The binder, a nanobody, covered a stretch of β-sheet on a bacterial HMA domain-containing protein, along with parts of a neighboring helix and loops. All structures and binding outcomes described here were computed by a predictive model, and none was measured.

Target sequence: MRTITAIISVEKLTANAIAPLTAALKQVPGVQSIDFSLERSVAVVEFDGGEAKVDDLLRAVQQAGYQVL

Starting nanobody: QVQLVESGGGMVQPGGSLRLSCAASGFTFSTYAMAWVRRAPGKGPEWVSTILGGGSVLYYADSVKGRFTISRDNAKNTLYLQMNSLKPEDTALYYCARLRAGGAVQEVDSYDYWGQGTQVTVSS

Here is the predicted structure of the unmutated complex.
Amino acid sequence: MRTITAIISVEKLTANAIAPLTAALKQVPGVQSIDFSLERSVAVVEFDGGEAKVDDLLRAVQQAGYQVL
Amino acid sequence: QVQLVESGGGMVQPGGSLRLSCAASGFTFSTYAMAWVRRAPGKGPEWVSTILGGGSVLYYADSVKGRFTISRDNAKNTLYLQMNSLKPEDTALYYCARLRAGGAVQEVDSYDYWGQGTQVTVSS
């Protein structure tokens, strides 16, 4: 079990994105925690590196309708 | 264009201390997570520590926790690594590196720009 921390930059991250992004990221197997910084426009995601890769998280953000920087 | 220039390396005895600096230019320093990565003789790169753009969120490899302190001064576009209680195993070329957008902190392949490195040698 290997916890990896992804720093995902999201264009124009506002409070109304938190719920849909949380829902999308939780569907990725191995996601352990999700935190947002609106000031920095990033999602900080901890996940099991044996179950997922950063690209899986990026894809989930994009499929939810948000642009990754 | 993007430039990362490390300094502060040298030779020290076990138990000694060194402070590394990395001067950054060519990008908006304060918006990027920055890291130290080291390469020991004959080995691949090993992630050491990462600091997020705001400067308050810090990550360390287990091998350096409690001995190394990463910091940054966003007004001076400078990244630092304070290394205390140095061991022979810390001998390596230390690189300053920038985390790409959408990268994993602990994964060396997530770092898109690197300096030329500064040599740290810990020897009795």

Numbering ran sequentially along each chain, with no antibody scheme. Each design was compared with the reference, the best design up to that point. Residues belong to the binder unless marked as the target's.

The first design, G102V/G103Y, replaced two CDR3 glycines whose backbones hydrogen-bonded to that of target I7. In this variant, the predicted hold on the target was far weaker. No reliable binding geometry emerged, so the side chains may have obstructed the backbone pairing, though neither could be blamed alone.

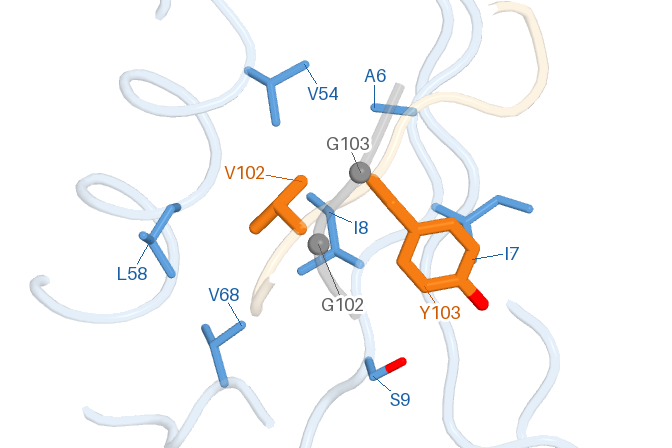
G102V/G103Y near target I7, I8 and V54, with old side chains gray, new ones orange and target residues blue. In every panel, a dashed line is a polar contact in that particular model; the discussion ignores those that don't recur across predictions.

G102F changed only the first of those glycines bonded to target I7. With it in place, predicted binding was about the same as for the reference, and glycine stayed. The ring lay against target I8, V54, L57, L58 and V68, and the A101 backbone gained hydrogen bonds to target S9. These gains perhaps only offset the lost backbone bond at 102.

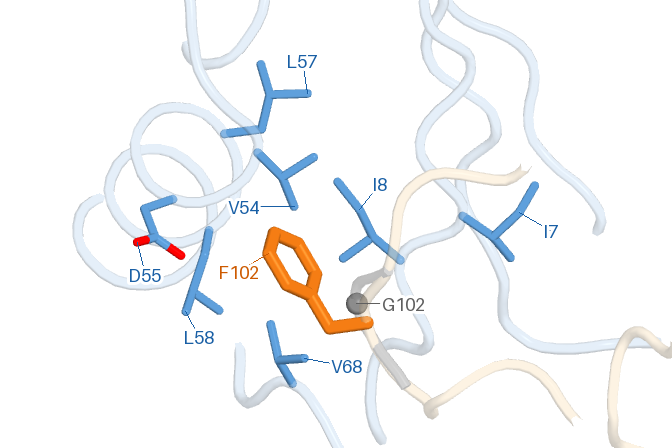
G102F among target I8, V54, L57, L58 and V68.

Looked at A101H, where the CDR3 alanine only grazed target I7, S9 and L69. The predicted call was enhanced binding, and this became the reference. Histidine hydrogen-bonded to target S9 and rested against both it and target L69. Its polar ring probably suited a spot where a hydroxyl sits beside a hydrophobic side chain.

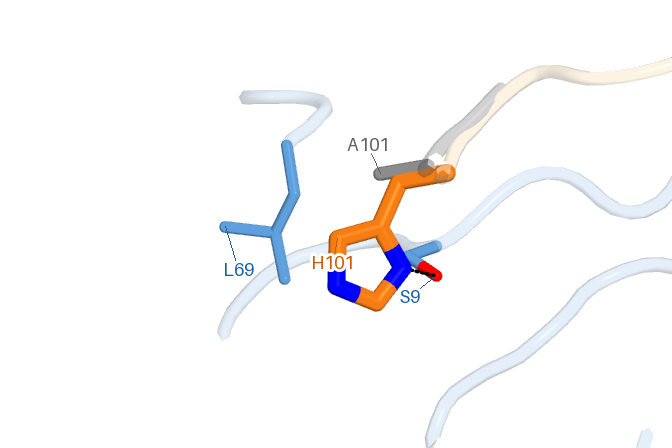
A101H beside target S9 and L69.

S30D/H101S changed a CDR1 serine whose backbone bonded to target R40, along with the histidine on target S9 and L69. In this variant, the modelled hold was much weaker. D30 kept the backbone bond, while S101 hardly reached the target. Losing the ring was the likelier cause, although a cost from the new charge could not be excluded.

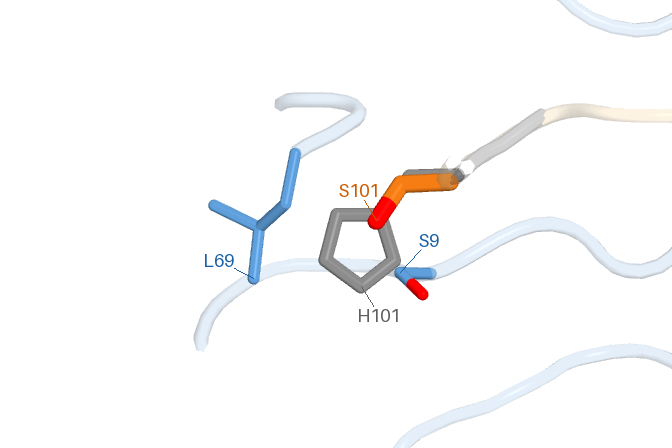
H101S beside target S9 and L69.

G103H put a ring on a glycine paired with the backbone of target I7. With it in place, computed binding fell far below that of the reference. The nanobody could not be placed with confidence, which suggested that the pairing left little room for a side chain.

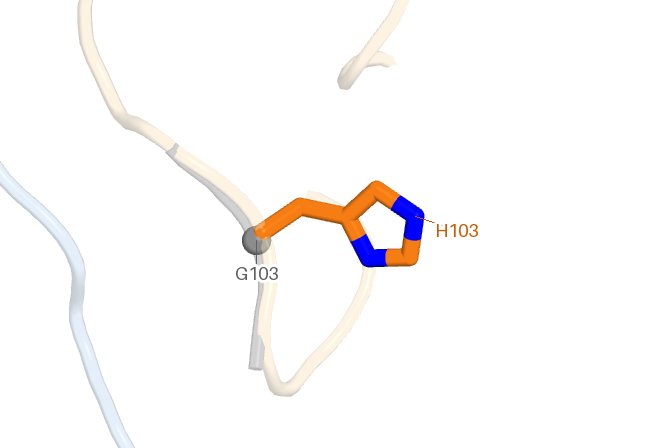
G103H, with no target residue near enough to draw.

Tried G103W at the same backbone partner of target I7. The prediction was sharply reduced binding. Again the model settled on no trustworthy complex. Histidine and tryptophan differ in polarity, so their bulk, or the loss of glycine's backbone freedom, seemed the common problem.

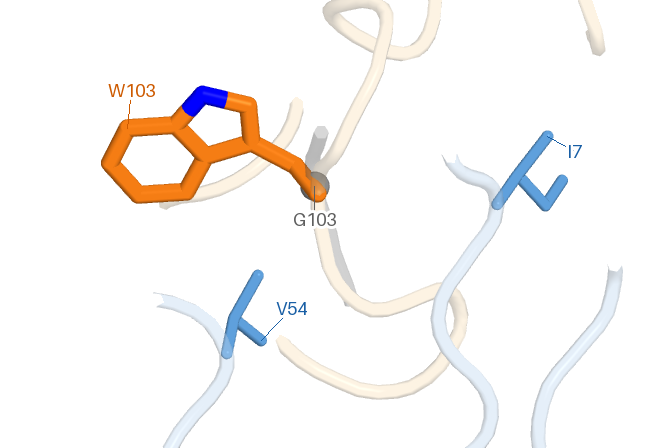
G103W near target I7 and V54.

L58T/G102A altered the binder's own L58, a CDR2 residue with no lasting target contact, and the glycine at 102 bonded to target I7. In this variant, the predicted hold was stronger, and both changes were carried forward. A102 traded its backbone bond for contact with target L58, and H101 gained a backbone pairing with target S9. A methyl group fitting against the helix was a plausible reason, but the changes were not separated.

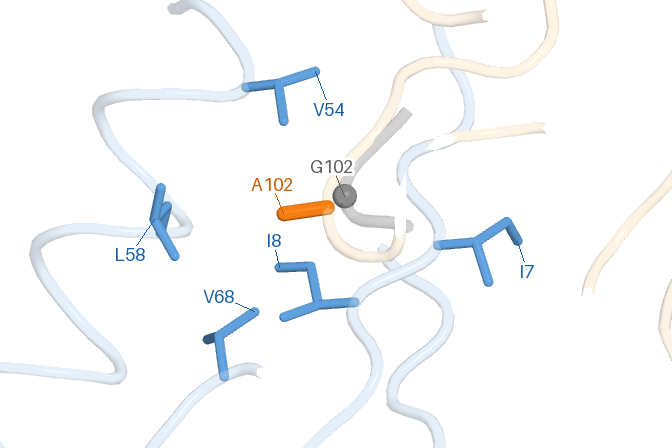
G102A near target I7, I8 and L58.

H101A/Q106E replaced the histidine on target S9 and L69 and a CDR3 glutamine that touched target I4 and hydrogen-bonded to target T5. With both in place, modelled binding was weaker than for the reference. E106 kept those contacts. A101 retained the backbone pairing and touched target L69 but lost the side-chain bond to target S9. That fitted the earlier preference for histidine, without clearing the glutamate.

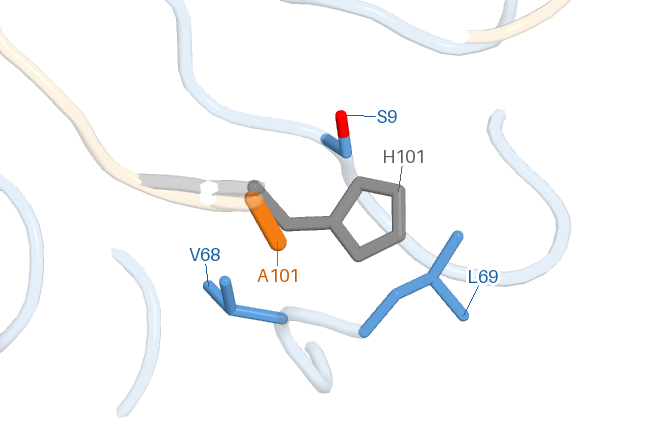
H101A beside target S9, V68 and L69.

Looked at L52R/G53M in CDR2, where leucine rested on target I7 and glycine just brushed target R40. The predicted call was improved binding, and the pair entered the reference. R52 lay against target I7 and V44, and M53 against target I7 and V42, while H101 lost its side-chain bond to target S9. The two long side chains probably covered more of the sheet's hydrophobic face, arginine by way of its aliphatic stem.

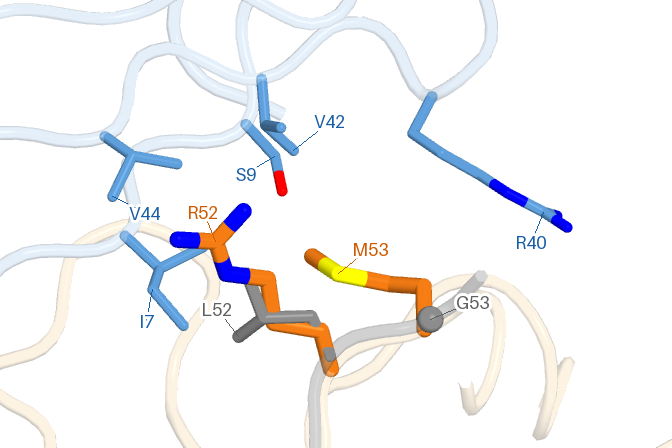
L52R/G53M with target I7, R40, V42 and V44.

V105P replaced a CDR3 valine that paired with the backbone of target T5 and touched target T5 and I7. In this variant, the computed hold was far weaker. Proline still touched target I7, and A102 reached target I8, but the pairing vanished. Q106 also lost target I4 and its bond to the target T5 backbone, and R52 lost target V44. Proline has no amide hydrogen to donate, which likely loosened the whole stretch.

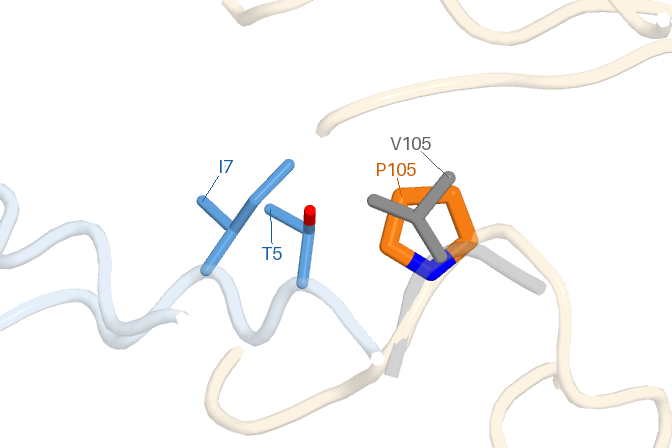
V105P beside target T5 and I7.

Y59L changed the CDR2 tyrosine lying against target T5. With leucine there, predicted binding was much weaker than for the reference. L59 still touched target T5, so the contacts did not explain the drop.

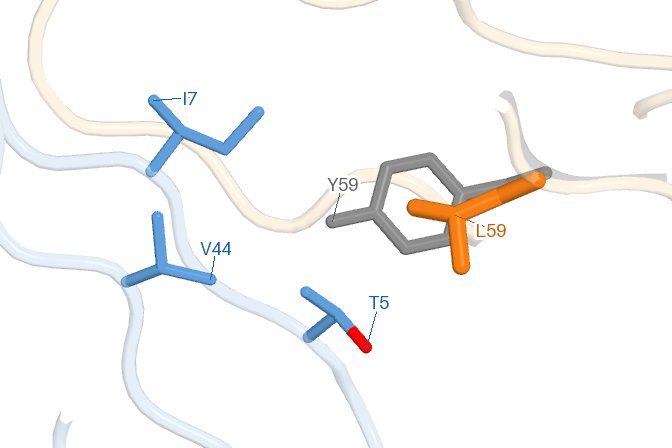
Y59L near target T5, I7 and V44.

Examined Q106Y, where glutamine touched target I4 and bonded to the backbone of target T5. The model called for greatly reduced binding. Tyrosine contacted both residues and hydrogen-bonded to target T5, but no longer to its backbone, and A102 came away from target L58. The ring may have displaced the loop where a slender amide had fitted.

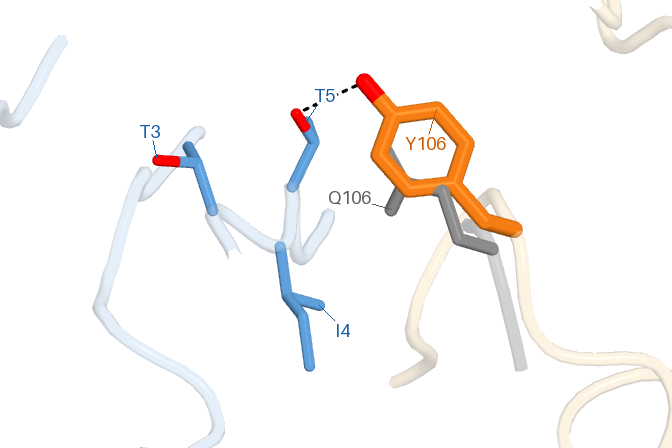
Q106Y beside target T3, I4 and T5.

H101A/A104Y changed the histidine, by now bonded to the backbones of target S9 and L69, and a CDR3 alanine that skimmed target I4, T5, A6 and V54. In this variant, the expected hold was far weaker. No dependable arrangement was found. Since earlier designs had docked with A101, crowding by tyrosine was the stronger suspect.

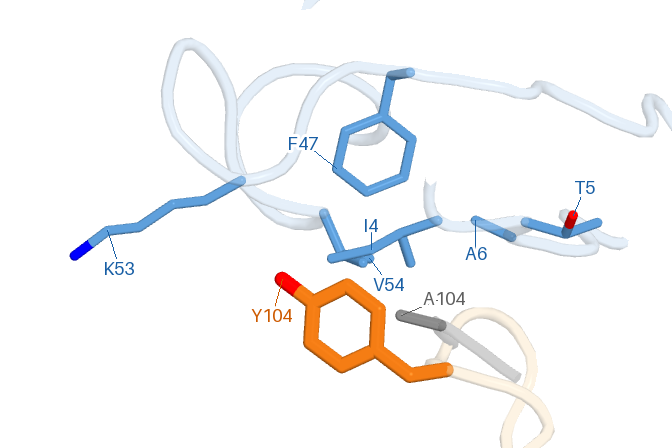
A104Y near target I4, T5, A6 and V54.

H101R/A102N replaced the histidine on target S9 and L69 and the alanine on target L58. With both in place, predicted binding roughly matched the reference, which was retained. R101 made little contact, and M53 lost target I7 and V42. N102, however, paired with the backbone of target I7, touched target I8 and L58, and bonded to the backbones of target S9 and L69. Asparagine appeared to take over some of histidine's role, perhaps balancing the losses.

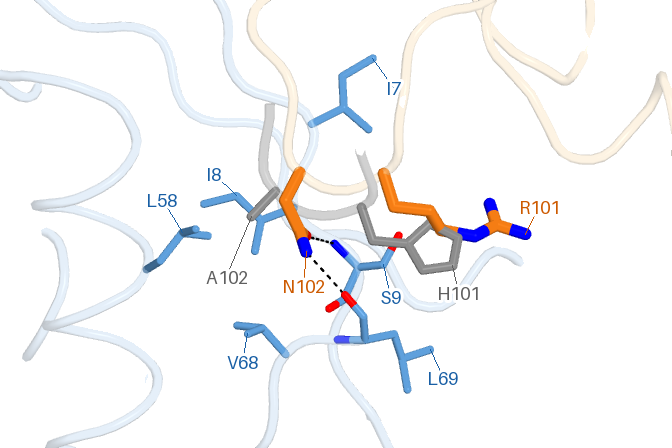
H101R/A102N with target I7, I8, S9, L58 and L69.

Looked at S110M, at a CDR3 serine in only marginal contact with target V54. The predicted call was a large loss of binding. Methionine made no consistent target contact, leaving the result unexplained by the interface. An effect on the loop's shape was possible.

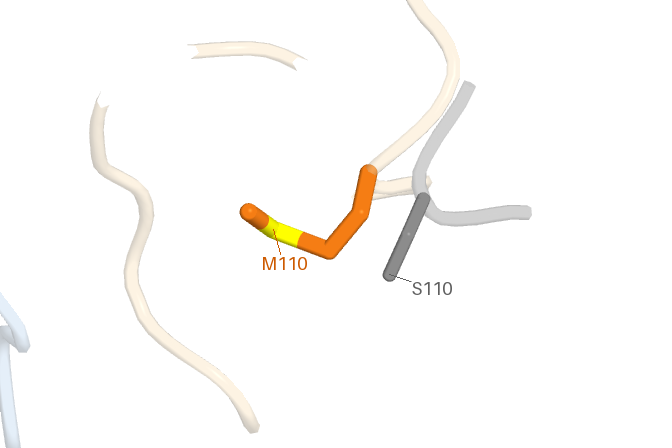
S110M, with the old binder laid onto the new pose and no target residue near enough to draw.

R52I/L99N changed the arginine on target I7 and V44 and a CDR3 leucine also on target I7. In this variant, the modelled hold was much weaker. Both new residues only grazed target I7. A shorter side chain at 52 and a polar one at 99 probably left the hydrophobic patch poorly covered, though their shares were unknown.

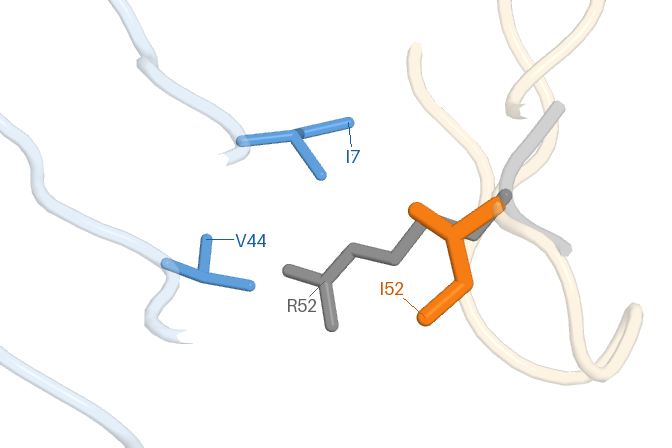
R52I beside target I7 and V44.

H101F/A102I put larger hydrophobic groups at the positions touching target S9, L69 and L58. With both in place, computed binding was far weaker than for the reference. The binder's position was too uncertain to read contacts from. Lost polarity at 101 or branching close to the backbone at 102 could have contributed.

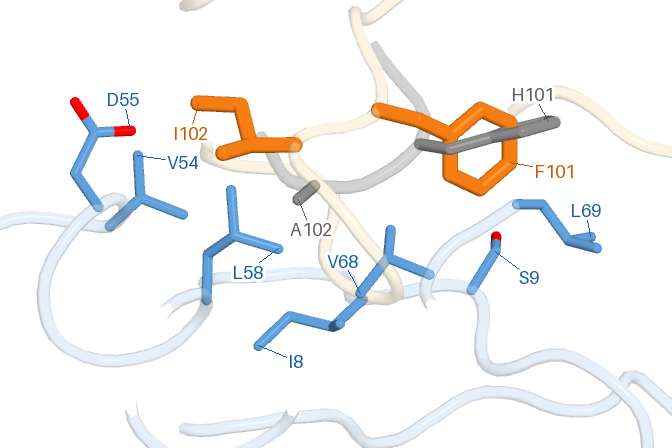
H101F/A102I laid onto the earlier design's pose, near target I8, S9, L58 and L69.

Tried A104G/Q106E, at the alanine skimming the target strand and the glutamine on target I4 and T5. The prediction was strongly reduced binding. The nanobody shifted, neither new residue stayed in contact, and R52 lost target V44. Glutamate had kept its contacts in an earlier design, so added flexibility from glycine may have helped unseat the loop.

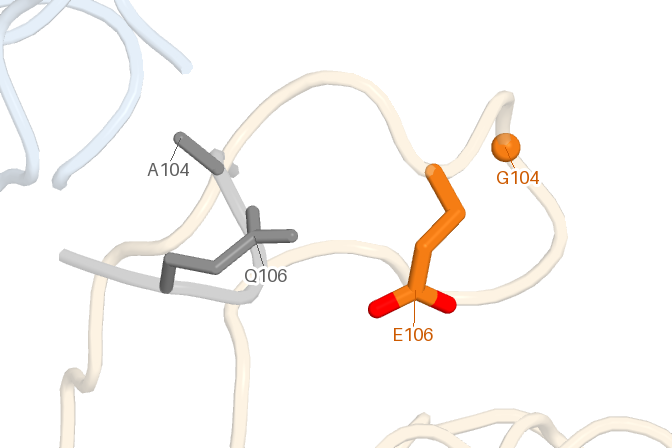
A104G/Q106E, with the old binder laid onto the new pose and no target residue near enough to draw.

A102I changed just the alanine against target L58. In this variant, the predicted hold was far weaker. Isoleucine reached target I8, V54, L58 and V68, so wider contact was not enough. Size alone seemed an unlikely cause, since phenylalanine had been tolerated in an earlier background. Branching at the β-carbon, shared with the valine tried here, may have strained the loop.

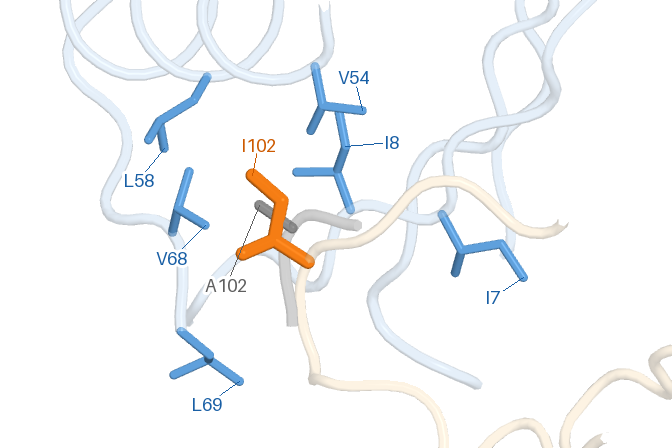
A102I among target I8, V54, L58 and V68.

The best design overall carried L52R/G53M/L58T/A101H/G102A. It was predicted to bind far better than the start, with a confidently modelled interface.

Final nanobody: QVQLVESGGGMVQPGGSLRLSCAASGFTFSTYAMAWVRRAPGKGPEWVSTIRMGGSVTYYADSVKGRFTISRDNAKNTLYLQMNSLKPEDTALYYCARLRHAGAVQEVDSYDYWGQGTQVTVSS

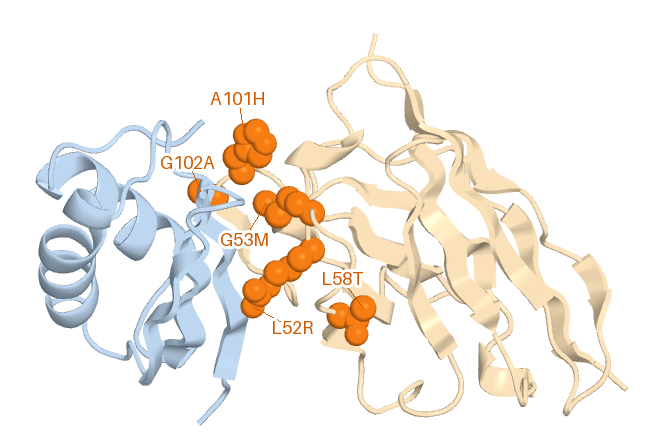
The whole final complex, with the target pale blue, the binder pale orange and side chains differing from the start as orange spheres.

The predictions favored a CDR3 running along the target strand, with backbone bonds from H101, G103 and V105 to target S9, I7 and T5, respectively. They preferred histidine at 101, glycine at 103 and glutamine at 106, with alanine at 102 facing the target helix and alanine retained at 104. On the sheet's face, they favored long or hydrophobic side chains at 52, 53 and 99 over target I7, V42 and V44, and tyrosine at 59 against target T5.

They argued against bulk at 103, β-branching at 102, proline at 105, leucine at 59, tyrosine at 106 and methionine at 110. Paired changes also cast doubt on tyrosine or glycine at 104 and on a polar residue at 99. Overall, the modelled target favored added side-chain coverage as long as the loop could still lie backbone to backbone with its strand.